The target is the Rho termination factor N-terminal domain-containing protein from Pseudomonadota.

Target sequence: MSVEEFEKGYFYATELKAFAKELGIDVGTLRKNEVEDHIKARLSGSKDTPLPKSVSNRKTGGSRDRLLPDSYVVNYVSDKATKAFLKEEISKRDPDLKDKSGQWYWLNDWRKEQIRNNRKITYRELIDRLYELMTTKGRLPRIPSTRFNNFITDFLADPENEGATRQEAMDEWERLKKMPVQKNYQEYKKFRNETA

Starting minibinder sequence: SNEDQADLEELILQLLEAIEGAKSHESLLQELKEVESNVEGEIEATKDQGDEEYQRKMTMLLEFTRKLMRQARARIAESKAAQ

All structures and effects on binding here are computed from a model's assessment of the interface, not measured.

## Candidate 1: I19Y

Problem: Binder Ile19, in helix 1, rests against target Gly9, Tyr12, Ala13 and Leu16. Is a colleague right to expect I19Y to bind more poorly than the starting design, our initial reference?

Solution: Yes, predicted binding is weaker, so Ile19 stays. The candidate cannot be placed with confidence, but tyrosine may be too bulky for this site.

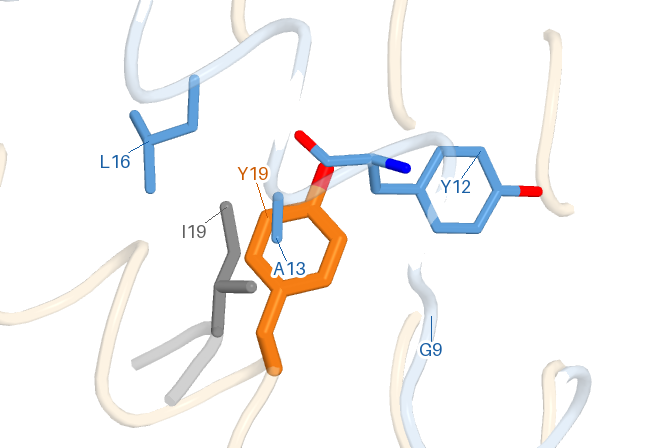
I19Y with target Gly9, Tyr12, Ala13 and Leu16, showing the old side chain in gray, the new in orange and target residues in blue. In every panel, a dashed line is a polar contact in that particular model; some don't hold up in repeat predictions, and the text doesn't count them.

## Candidate 2: A72V

Problem: Binder Ala72, in helix 3, only grazes target Tyr12. True or false: A72V strengthens predicted binding.

Solution: False; it is essentially unchanged, and the reference stands. Valine reaches Tyr12, but lost contacts elsewhere, including binder Asp7's salt bridge to target Arg142, may offset that gain.

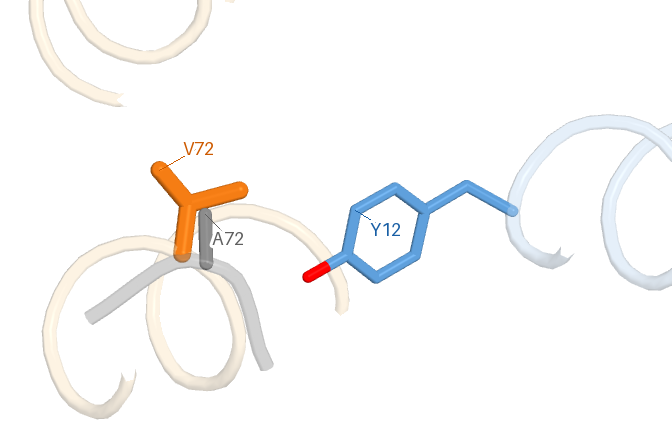
A72V with target Tyr12.

## Candidate 3: D7M

Problem: Binder Asp7, in helix 1, forms salt bridges with target Arg139 and Arg142. Is the D7M candidate predicted to bind more tightly than the reference?

Solution: Yes, by a large margin, and it becomes the reference. Met7 lies against target Ile143. Hydrophobic packing seems to outweigh the lost salt bridges, which include binder Glu3's to target Arg139.

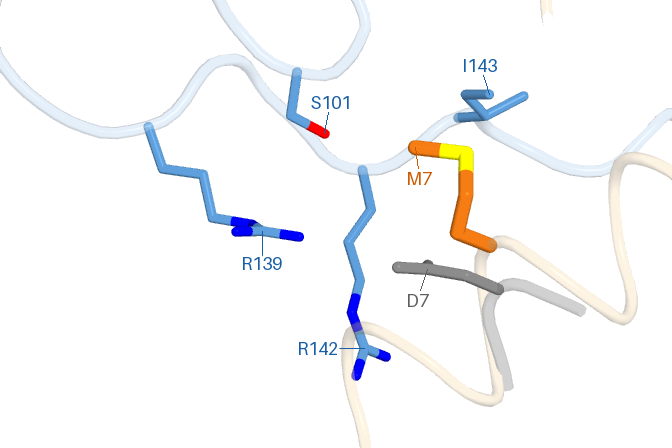
D7M with target Ser101, Arg139, Arg142 and Ile143.

## Candidate 4: E10A

Problem: Binder Glu10, in helix 1, touches target Ile143. Does E10A push computed affinity up or down?

Solution: Up, and the mutation is carried forward. Ala10 keeps that contact and also meets target Tyr105. A small nonpolar side chain probably suits these neighbors better than a carboxylate, which is costly to shield from water.

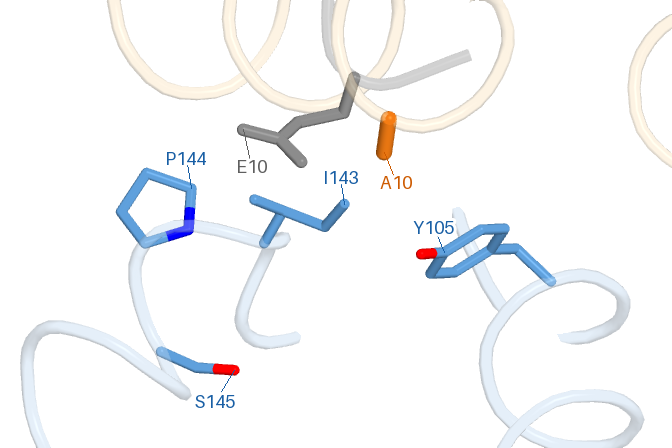
E10A with target Tyr105, Ile143, Pro144 and Ser145.

## Candidate 5: D4N

Problem: Binder Asp4, in helix 1, makes a salt bridge with target Arg139. Does D4N strengthen or weaken the modelled complex?

Solution: It strengthens it, and D4N joins the reference. Asn4 has no lasting target contact. Elsewhere, binder Gln30 meets target Arg58, while binder Ala6 and Leu8 leave target Arg142 and Leu23. These changes do not clearly explain the gain.

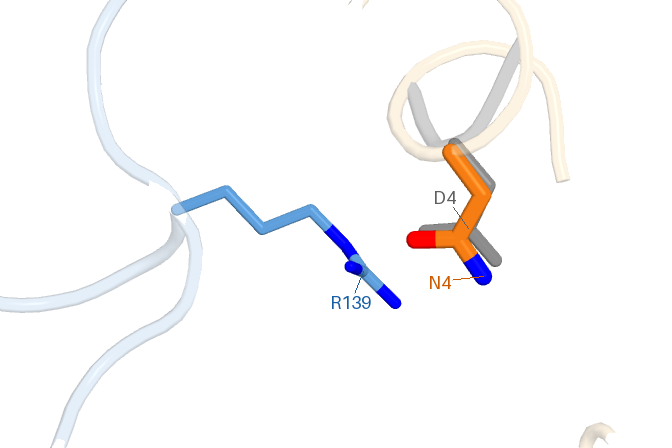
D4N with target Arg139.

## Candidate 6: Q14A

Problem: Binder Gln14, in helix 1, just brushes target Tyr105 and Lys112. A colleague expects Q14A to bind more poorly than the reference. Does the prediction agree?

Solution: It does, so Gln14 stays. Alanine makes no persistent contact with the target, though the loss of such light contacts hardly explains the decline.

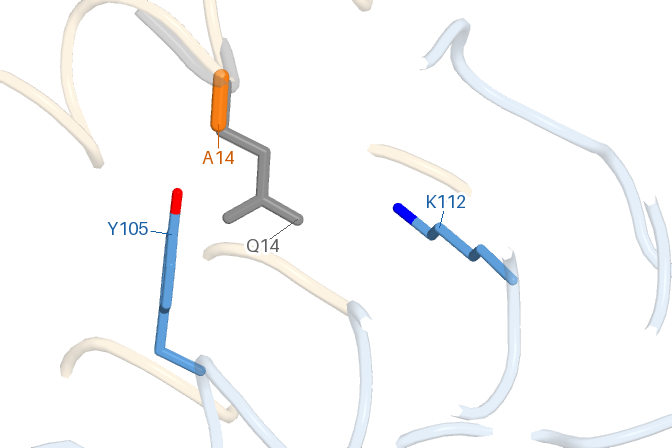
Q14A with target Tyr105 and Lys112.

## Candidate 7: M60Q

Problem: Binder Met60, in helix 3, lies across target Phe19, Glu22 and Leu23. True or false: M60Q improves predicted binding.

Solution: False; it stays about level, and Met60 is retained. Glutamine keeps only the Phe19 contact, suggesting that the others add little.

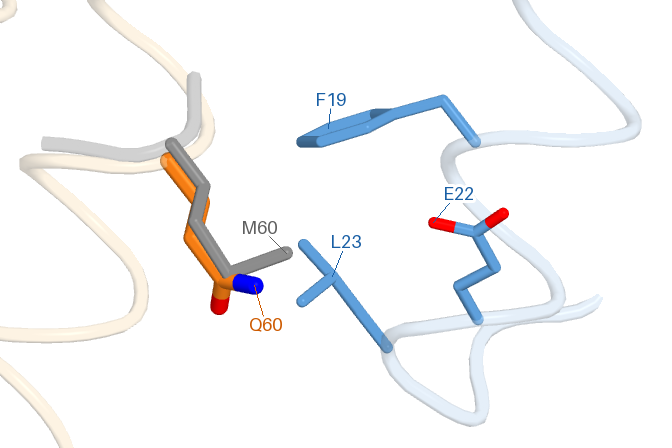
M60Q with target Phe19, Glu22 and Leu23.

## Candidate 8: I12M

Problem: Binder Ile12, in helix 1, nestles among target Ala20, Ile25 and Leu30. Does I12M give tighter computed binding than the reference?

Solution: No, it is comparable, so Ile12 remains. Methionine settles against target Phe19 and Ala20, apparently trading one hydrophobic fit for another of similar value.

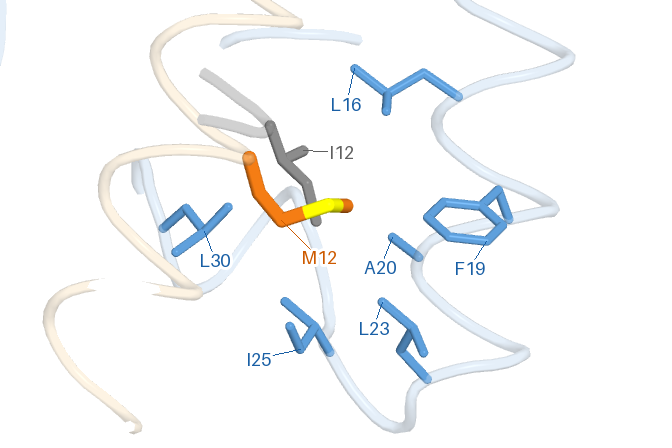
I12M with target Leu16, Phe19, Ala20, Leu23, Ile25 and Leu30.

## Candidate 9: E3N

Problem: In the current reference, binder Glu3 in helix 1 leans on target Arg139 and forms a salt bridge with it. Would you expect E3N to move affinity up or down?

Solution: Neither, the prediction suggests, and the reference holds. Asparagine still touches Arg139 without pairing charges, so that salt bridge is probably worth little.

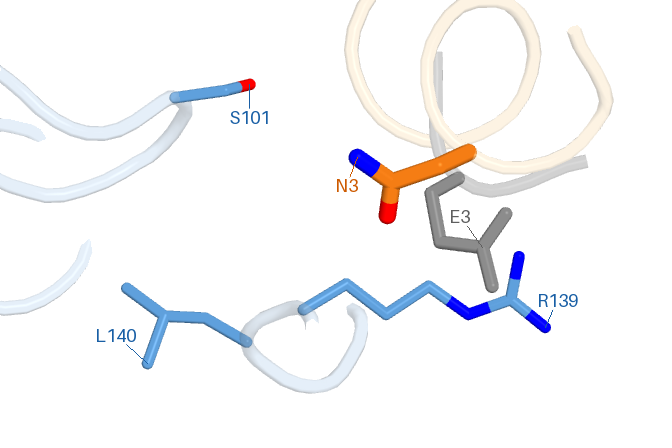
E3N with target Ser101, Arg139 and Leu140.

## Candidate 10: M60F

Problem: Binder Met60 contacts target Phe19, Glu22 and Leu23. Does M60F strengthen or weaken the predicted complex?

Solution: It does neither and is not kept. Like glutamine, phenylalanine touches only Phe19. This position seems to tolerate quite different chemistries.

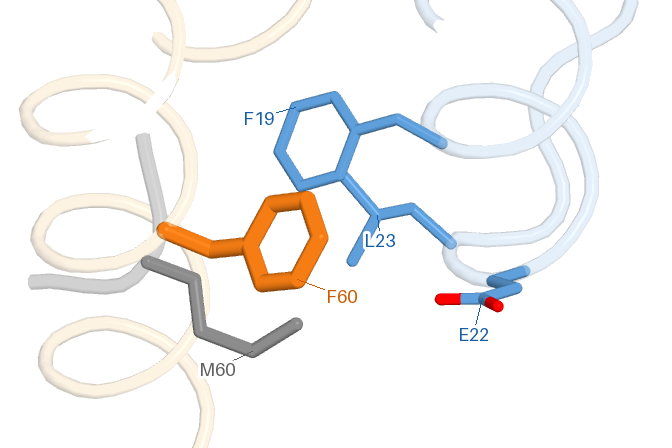
M60F with target Phe19, Glu22 and Leu23.

## Candidate 11: A45K

Problem: Binder Ala45, in helix 2, sits against target loop residues Asp99 and Lys100. Is it true, as a colleague thinks, that A45K lowers predicted affinity?

Solution: Yes, sharply, and the reference is unchanged. Lysine keeps both contacts and adds target Ser101, but binder Met7 and Ala10 lose target Tyr105, and binder Glu31 loses its salt bridge to target Lys112. The larger side chain may disturb how the binder seats.

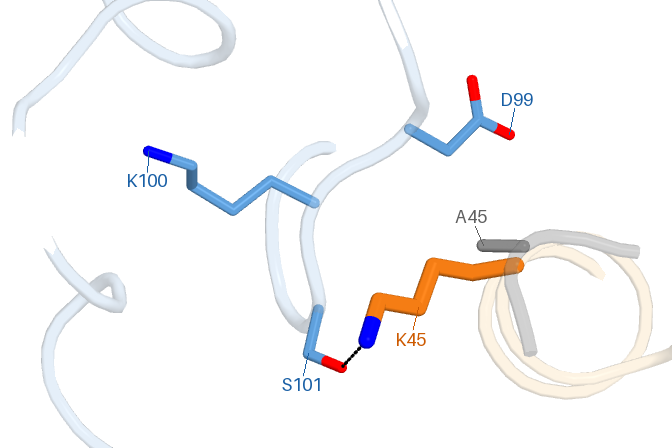
A45K with target Asp99, Lys100 and Ser101.

## Candidate 12: F64L

Problem: Binder Phe64, in helix 3, covers target Glu15, Leu16 and Phe19. True or false: F64L strengthens modelled binding.

Solution: False; it is much the same, so Phe64 stays. Leucine still meets Leu16 and Phe19, suggesting that this hydrophobic patch does not require an aromatic partner.

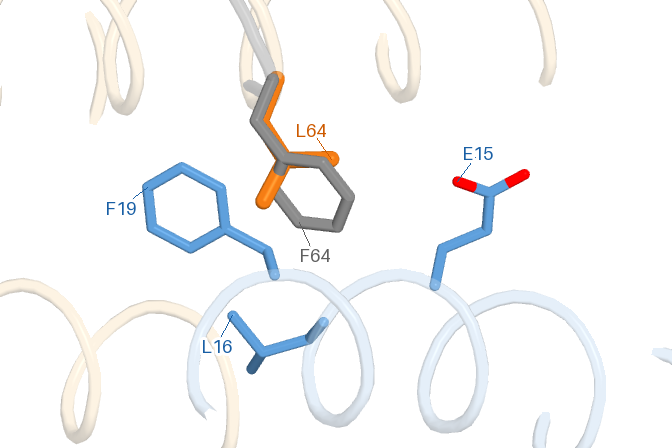
F64L with target Glu15, Leu16 and Phe19.

## Candidate 13: A45H

Problem: Binder Ala45 touches target Asp99 and Lys100. Is the A45H candidate predicted to hold the target more tightly than the reference?

Solution: No; computed binding is far weaker, and the mutation is dropped. The binder shifts, His45 finds no stable partner, and binder Met7 and Ala10 again part from target Tyr105. The ring probably cannot fit against the loop.

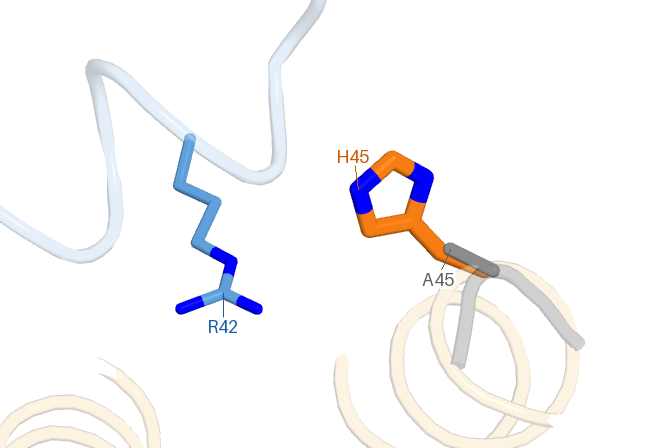
A45H with target Arg42, the old binder overlaid on the new pose.

## Candidate 14: A45T

Problem: Binder Ala45 offers target Asp99 and Lys100 a methyl side chain. Does A45T send predicted affinity up or down?

Solution: Down, though less than with lysine or histidine, and Ala45 stays. Threonine keeps both contacts and adds target Ser101, while binder Gln30 loses target Arg58. Even modest extra bulk appears to crowd the loop.

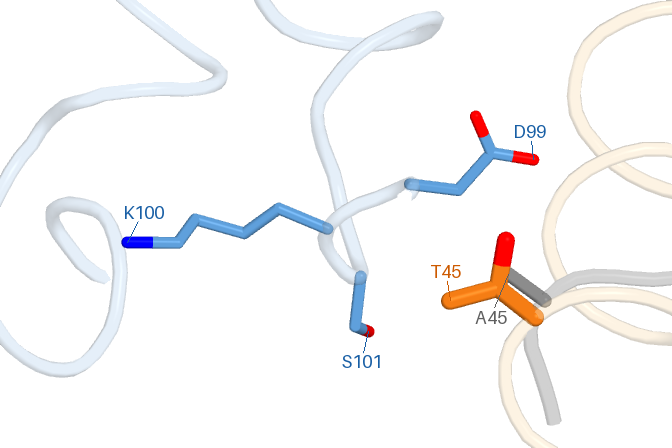
A45T with target Asp99, Lys100 and Ser101.

## Candidate 15: E9D

Problem: Binder Glu9, in helix 1, rests on target Leu30. Does E9D make the modelled complex stronger or weaker?

Solution: Neither, so Glu9 remains. Aspartate keeps Leu30 and hydrogen-bonds to target Asn149, a bond that may do little more than replace one to water.

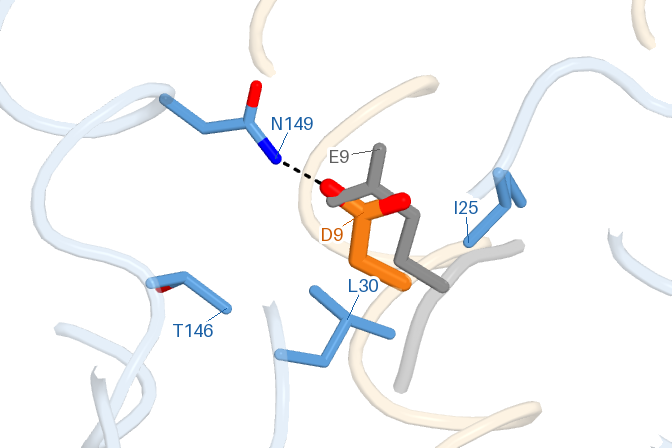
E9D with target Ile25, Leu30, Thr146 and Asn149.

## What the target wants

The best design carries D7M, E10A and D4N, and is predicted to bind far better than the start.

Final sequence: SNENQAMLEALILQLLEAIEGAKSHESLLQELKEVESNVEGEIEATKDQGDEEYQRKMTMLLEFTRKLMRQARARIAESKAAQ

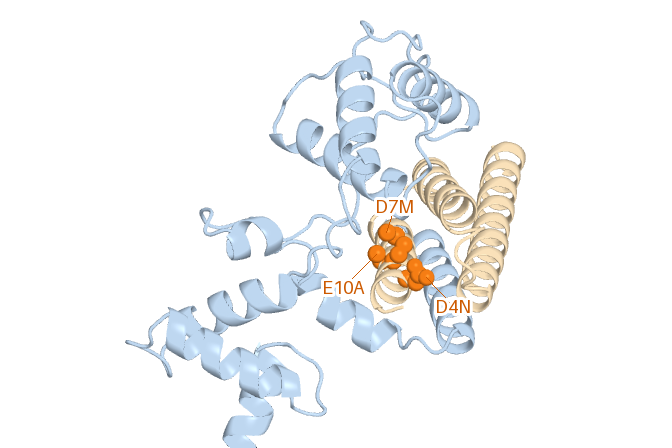
The final complex, with the target pale blue, the binder pale orange and the side chains changed by D4N, D7M and E10A as orange spheres.

The predictions favor a hydrophobic binder face, including Ile12, Leu15, Leu16, Ile19 and Phe64, over target Tyr12, Leu16, Phe19 and their neighbors. On the binder, methionine also serves at position 12 and leucine at 64, while position 60 accepts glutamine or phenylalanine. Nonpolar Met7 and Ala10 are preferred to acids near target Tyr105 and Ile143, with Met7 resting on Tyr105 in the final model. Asparagine is favored over aspartate at binder position 4, and glutamine over alanine at 14, for unclear reasons.

Salt bridges link binder Glu20, Glu34 and Lys67 to target Arg31, Arg111 and Glu15, respectively, though no candidate tests them. Pairing acids with target Arg139 shows no predicted advantage. The predictions argue against tyrosine at binder position 19 and, above all, against enlarging Ala45 beside the target's Asp99–Ser101 loop.